Designing a nanobody against a DUF3892 domain protein

The starting design is a nanobody (VHH) of 123 residues, modelled with its CDR2 and CDR3 loops against a DUF3892 domain-containing protein from unclassified Nitrososphaerota. The target chain may be just one domain of that protein. All structures and binding effects described here are computed, and however plausible, none has been measured.

Target sequence: MGEKWADYLVSAVEYGPGRRIERVMQHEDTGGELGEGTVIDRSTLASNISRGVRYATVFDASSKWRLGEAIRCHRVGSGNAIRTDENRAEYDHLGMLPELK

Starting nanobody sequence: QVQLQESGGGLVQAGGSLRVSCAASGRTSSIYIMAWFRQAPGKEREFLAAMSKSGITKYGDSVRGRFTISRDYAKNSVDLQLDGLRPEDTAVYYCAALTEELWNIKEEDFDYWGQGTQVTVSS

Residues are numbered sequentially along each chain, without an antibody numbering scheme. The binder's Ile33, Ala50, Ile56, Lys58, Trp103 and Ile105 gather around target Trp5. Binder Trp103 also lies among target Leu9, Leu34, Trp65, Leu67 and the loop from Asp29 to Glu33, and it hydrogen-bonds to Asp29. Nearby, binder Glu100 and Glu101 form salt bridges with target Lys64 and Arg66, respectively. Each candidate is made from the running best and compared with it.

1. Tyrosine in place of Ile56, in CDR2, is predicted to be strongly deleterious. The isoleucine rests against target Trp5, Leu67, Glu69 and Ala70, whereas the candidate cannot be placed reliably on the target. A long, rigid ring with a polar tip may be hard to accommodate here, but no dependable structure is available to show it.

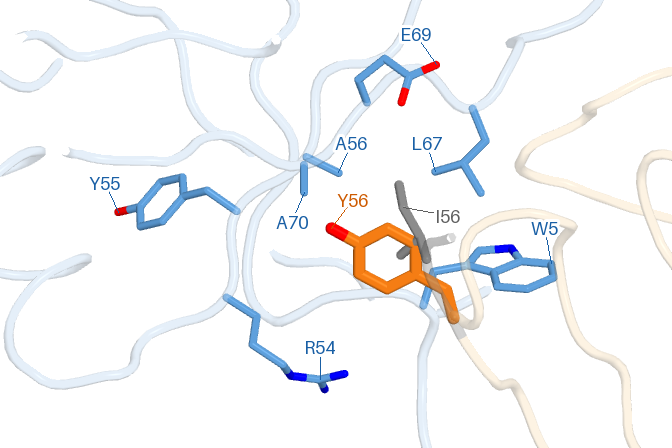
Tyrosine in place of binder Ile56 near target Trp5, Leu67, Glu69 and Ala70, with the old side chain gray, the new one orange and target residues blue. Each close-up shows one of several predicted models, with close polar atoms joined by dashes; some don't hold up in repeat predictions, and the text doesn't count them.

2. Aspartate in place of Ser54, in CDR2, is computed to be unfavorable. The serine hydrogen-bonds to the backbone of target Gly68. The aspartate trades this for a bond to the Ala70 backbone and a salt bridge with Arg72, but it brings a negative charge close to target Glu69. That repulsion may outweigh the gains, and binder Glu101 also stops resting against target Arg66.

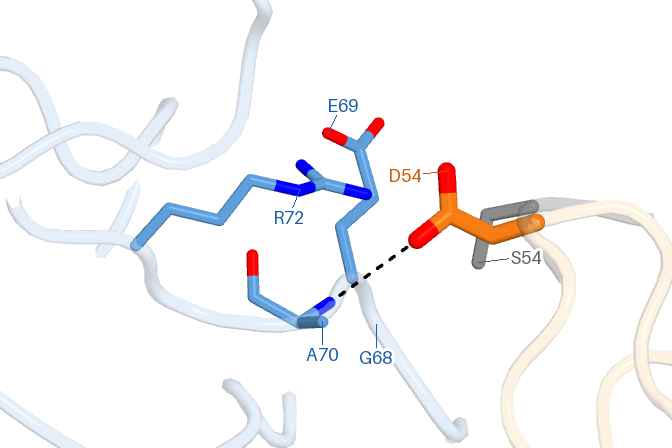
Aspartate in place of binder Ser54, with target Gly68, Glu69, Ala70 and Arg72.

3. Threonine in place of Glu100 and valine in place of Leu102, both in CDR3, are together predicted to be deleterious. The salt bridge to target Lys64 disappears, and the short, neutral threonine finds no lasting partner. Position 102 only grazes the target with either side chain. Elsewhere, binder Tyr32 gains a hydrogen bond to the target Leu67 backbone, while binder Trp103 loses its bond to Asp29. The lost polar contacts are a plausible cause, though the mutations cannot be judged separately.

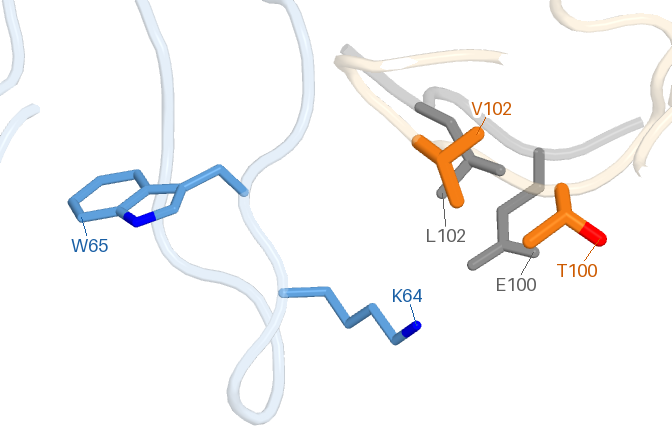
Threonine in place of binder Glu100 and valine in place of Leu102, with target Lys64 and Trp65.

4. Asparagine in place of Ser52, in CDR2, with lysine in place of Glu101, in CDR3, is computed to be strongly unfavorable. The asparagine makes fuller contact with target Leu67 than the serine does. The lysine still lies along target Arg66, but a positive charge now faces another and the salt bridge is gone. Charge reversal is the likelier culprit, although the asparagine may contribute.

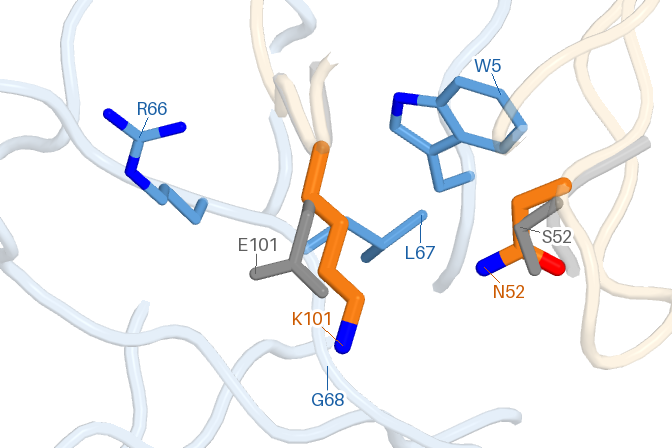
Asparagine in place of binder Ser52 and lysine in place of Glu101, with target Trp5, Arg66 and Leu67.

5. Leucine in place of Ile56 is predicted to be beneficial. It keeps the contacts with target Trp5, Leu67, Glu69 and Ala70 and also reaches target Ala56. Leucine is the same size as isoleucine but branches one carbon farther from the backbone, which seems to suit this largely nonpolar patch. The gain comes even though binder Ser54 loses its hydrogen bond to target Gly68. Leu56 is carried forward in the new running best.

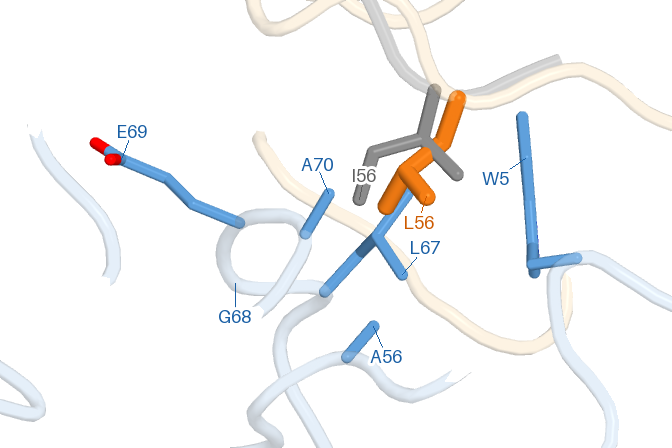
Leucine in place of binder Ile56, with target Trp5, Ala56, Leu67, Glu69 and Ala70.

6. Valine in place of Leu56 is computed to be strongly unfavorable. It still meets target Trp5, Glu69 and Ala70, but falls short of Ala56 and Leu67. Both side chains are hydrophobic, so the result suggests that reach matters as well as chemistry.

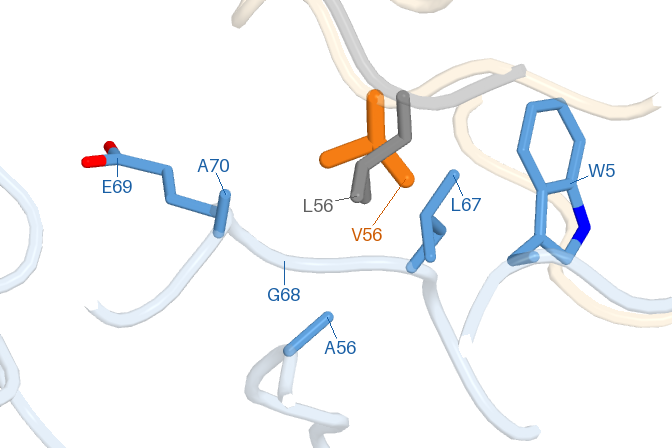
Valine in place of binder Leu56, with target Trp5, Ala56, Leu67, Glu69 and Ala70.

7. With tyrosine in place of Ala50, in CDR2, the change is predicted to be strongly deleterious. Both residues touch target Trp5 and nothing else, so the contacts do not explain the loss. Several binder side chains already surround that tryptophan, and a large ring may crowd them.

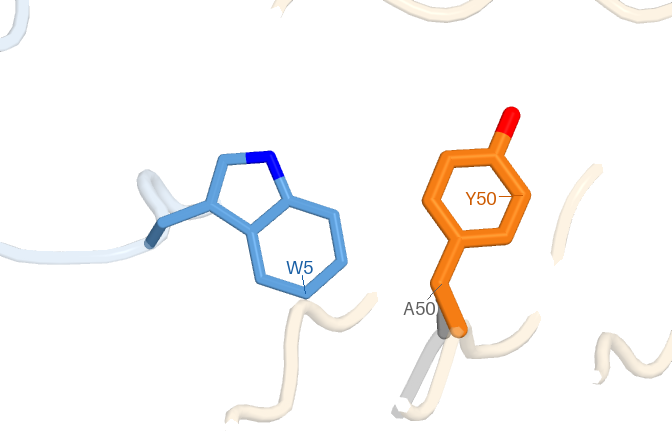
Tyrosine in place of binder Ala50, with target Trp5.

8. Tyrosine in place of Lys58, in CDR2, combined with glycine in place of Trp103, in CDR3, is computed to be strongly unfavorable. In the running best, the lysine lies along target Glu3, Lys4 and Trp5, and the tryptophan fills a broad pocket that includes target Leu9, Leu34, Val58, Trp65 and Leu67. The candidate yields no trustworthy arrangement of the complex. Glycine would empty that pocket and remove the side-chain bond to target Asp29, a likely explanation, though the effect of Tyr58 alone is unknown.

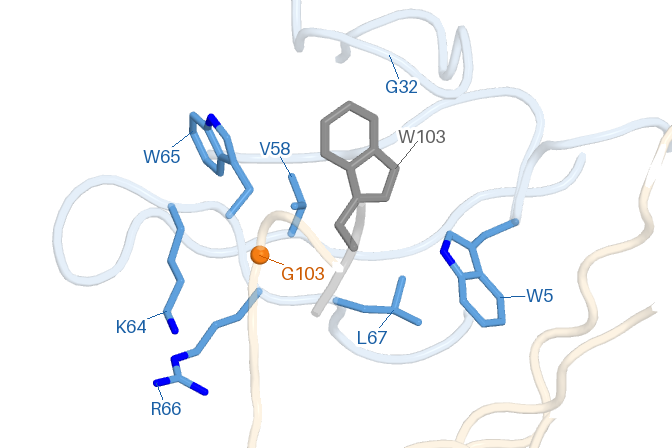
Glycine in place of binder Trp103, laid onto the earlier design's pose, with target Trp5, Gly32, Val58, Trp65 and Leu67.

9. Aspartate in place of Glu101 is computed to be favorable. In the model of the running best, the glutamate no longer engages target Arg66 and makes only a backbone hydrogen bond with Leu67. The aspartate keeps that bond, settles against Arg66 and restores the salt bridge, so the shorter acid may hold its charge in a better position. Elsewhere, binder Ser54 regains its bond to target Gly68, and binder Phe37 and Phe47 meet target Met1, while binder Lys58 leaves target Lys4. Asp101 joins Leu56 in the running best.

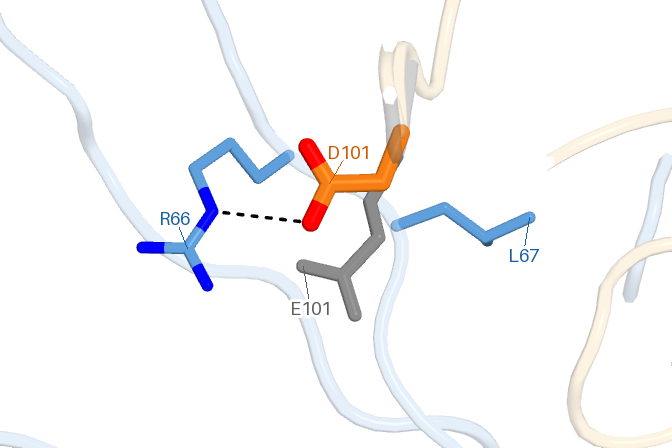
Aspartate in place of binder Glu101, with target Arg66 and Leu67.

10. Aspartate in place of Ser52 and histidine in place of Tyr59, both in CDR2, are jointly predicted to be deleterious. The aspartate presses against target Trp5 and Leu67, which the serine only brushes, putting a charge beside nonpolar groups. At position 59, a backbone hydrogen bond with target Glu3 fades to a marginal contact. Binder Lys58 returns to target Lys4, but the Met1 contacts of binder Phe37 and Phe47 go, as does the bond from binder Ser54 to target Gly68. Either mutation could be responsible.

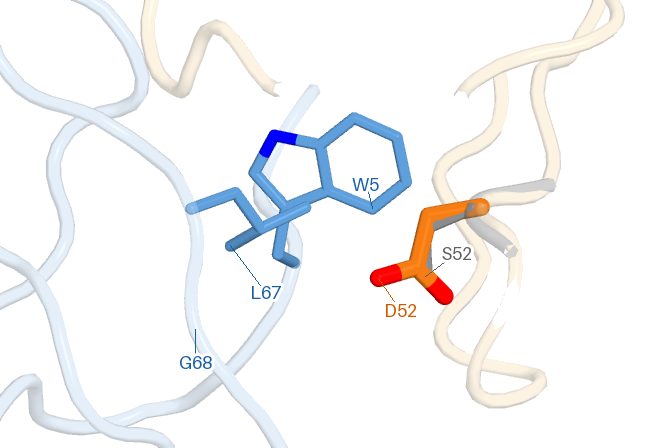
Aspartate in place of binder Ser52, with target Trp5, Leu67 and Gly68.

11. Arginine in place of Ala50, together with leucine in place of Glu100, is computed to be strongly unfavorable. Before the change, the alanine sits against target Trp5 and the glutamate pairs with target Lys64. Afterward, the nanobody has no reliable position on the target. Arginine may crowd Trp5, as suspected for tyrosine, and leucine cannot form the salt bridge, but their shares of the loss are unresolved.

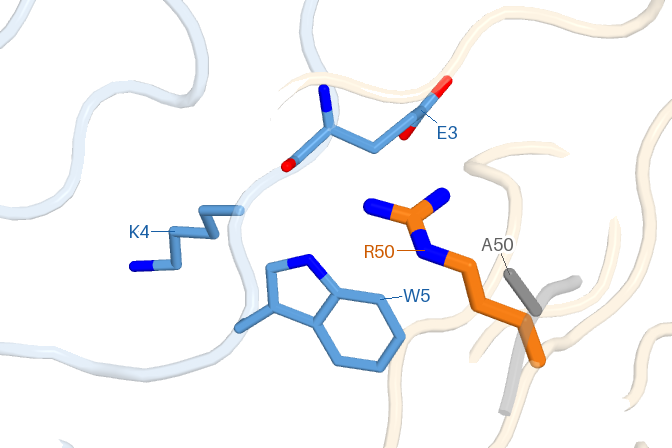
Arginine in place of binder Ala50, with target Glu3, Lys4 and Trp5.

12. Aspartate in place of Ile105, in CDR3, is predicted to be strongly deleterious. The isoleucine covers target Met1 and Trp5, while the aspartate leaves both and only skims Glu3. Binder Lys58 gains contact with target Lys4 but loses its hydrogen bond to the Glu3 backbone. Binder Arg64 also parts from target Glu3, and binder Phe37 from Met1. A short acid appears to be a poor substitute for nonpolar cover, and it may unsettle the neighboring contacts.

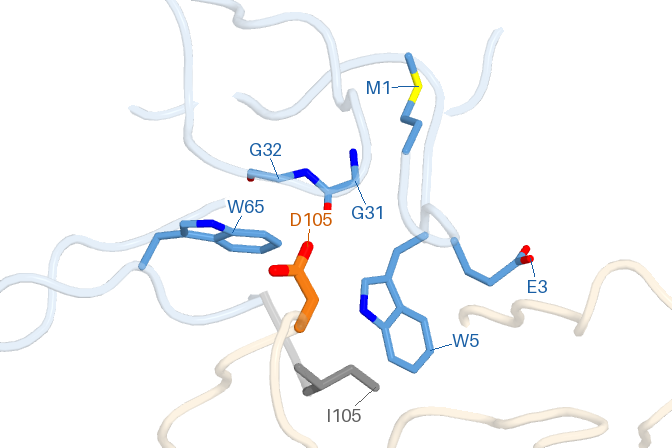
Aspartate in place of binder Ile105, with target Met1, Glu3 and Trp5.

13. Valine in place of Leu56, now in the presence of Asp101, is computed to be strongly unfavorable. It again misses target Ala56 and Leu67, and binder Asn104 also loses its close fit against target Gly32. The improvement in CDR3 does not appear to compensate for a short side chain in CDR2.

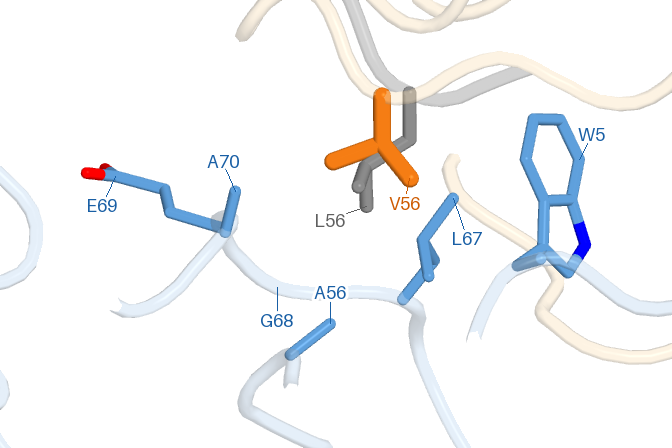
Valine in place of binder Leu56, with target Trp5, Ala56, Leu67, Glu69 and Ala70.

14. Isoleucine in place of Leu56, a return to the starting residue, is predicted to be deleterious. It retains target Trp5, Leu67 and Ala70 but gives up Ala56 and Glu69. The penalty is smaller than for valine, consistent with isoleucine still reaching Leu67. Leucine is thus preferred to its isomer with either acid at position 101.

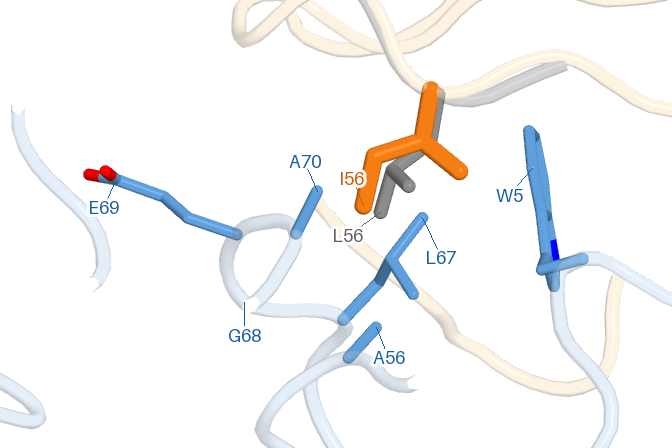
Isoleucine in place of binder Leu56, with target Trp5, Ala56, Leu67, Glu69 and Ala70.

15. Tyrosine in place of Trp103 and leucine in place of Asn104, both in CDR3, are together computed to be favorable. The tyrosine keeps the contacts with target Trp5, Leu9, Leu34, Val58, Trp65 and Leu67, the hydrogen bond to Asp29, and its backbone bonds to Trp5 and Trp65. It no longer lies against the stretch from Gly31 to Glu33, but it hydrogen-bonds to the Gly32 backbone, as the asparagine did. The leucine now covers target Gly32 and Glu33, while binder Phe37 loses target Met1. The two residues seem to exchange duties, and neither can be credited alone. Both enter the running best.

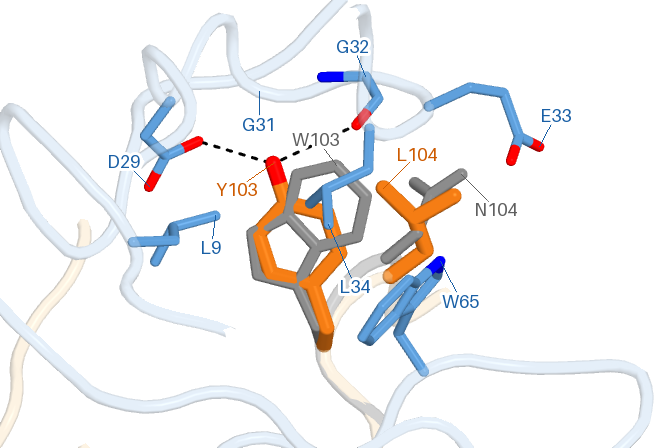
Tyrosine in place of binder Trp103 and leucine in place of Asn104, with target Leu9, Asp29, Gly32, Glu33, Leu34 and Trp65.

16. Phenylalanine in place of Leu56, with isoleucine in place of Asp101, is predicted to be deleterious. The phenylalanine touches the same target residues as the leucine. The isoleucine keeps the backbone bond to target Leu67 and leans on that residue, but abandons Arg66 and the salt bridge. Binder Leu102 now meets Arg66, while binder Ser54 loses contact with target Glu69 and binder Tyr103 with Leu67. The missing charge pair is a reasonable suspect, though the ring may also displace its neighbors.

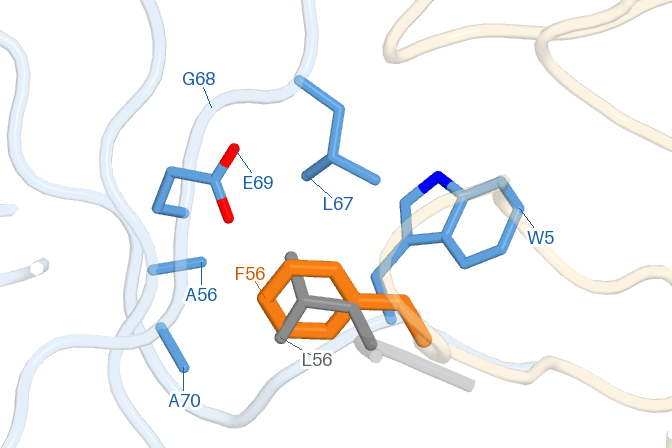
Phenylalanine in place of binder Leu56, with target Trp5, Ala56, Leu67, Glu69 and Ala70.

The overall best is candidate 15, which carries Leu56, Asp101, Tyr103 and Leu104. It is predicted to be far better than the starting design, and its interface is modelled with confidence.

Final nanobody sequence: QVQLQESGGGLVQAGGSLRVSCAASGRTSSIYIMAWFRQAPGKEREFLAAMSKSGLTKYGDSVRGRFTISRDYAKNSVDLQLDGLRPEDTAVYYCAALTEDLYLIKEEDFDYWGQGTQVTVSS

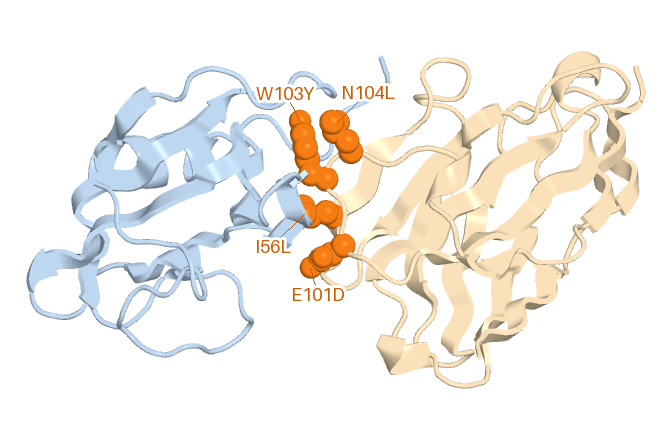
The final complex, with the target pale blue, the binder pale orange and the side chains that differ from the start as orange spheres.

The predictions favor a binder that encloses target Trp5 with nonpolar surface, using Ile33, a small Ala50, Leu56 and a hydrophobic Ile105. At binder position 56 they prefer leucine, which spans target Trp5, Ala56 and Leu67. At position 103 they favor an aromatic side chain that occupies the pocket by target Leu9, Leu34 and Trp65 and hydrogen-bonds to Asp29, with tyrosine beside Leu104 the best combination tried. They also support acids facing the target's basic residues, Glu100 toward Lys64 and Asp101 toward Arg66, although those charges are only ever removed alongside other mutations.

The same predictions argue against bulk at binder position 50, against valine or tyrosine at 56, and against an acid at 54, near target Glu69, or at 105, beside target Trp5. On the weaker evidence of paired mutations, they also discourage emptying the pocket at 103, putting a positive charge at 101 and replacing Ser52 with a larger polar residue.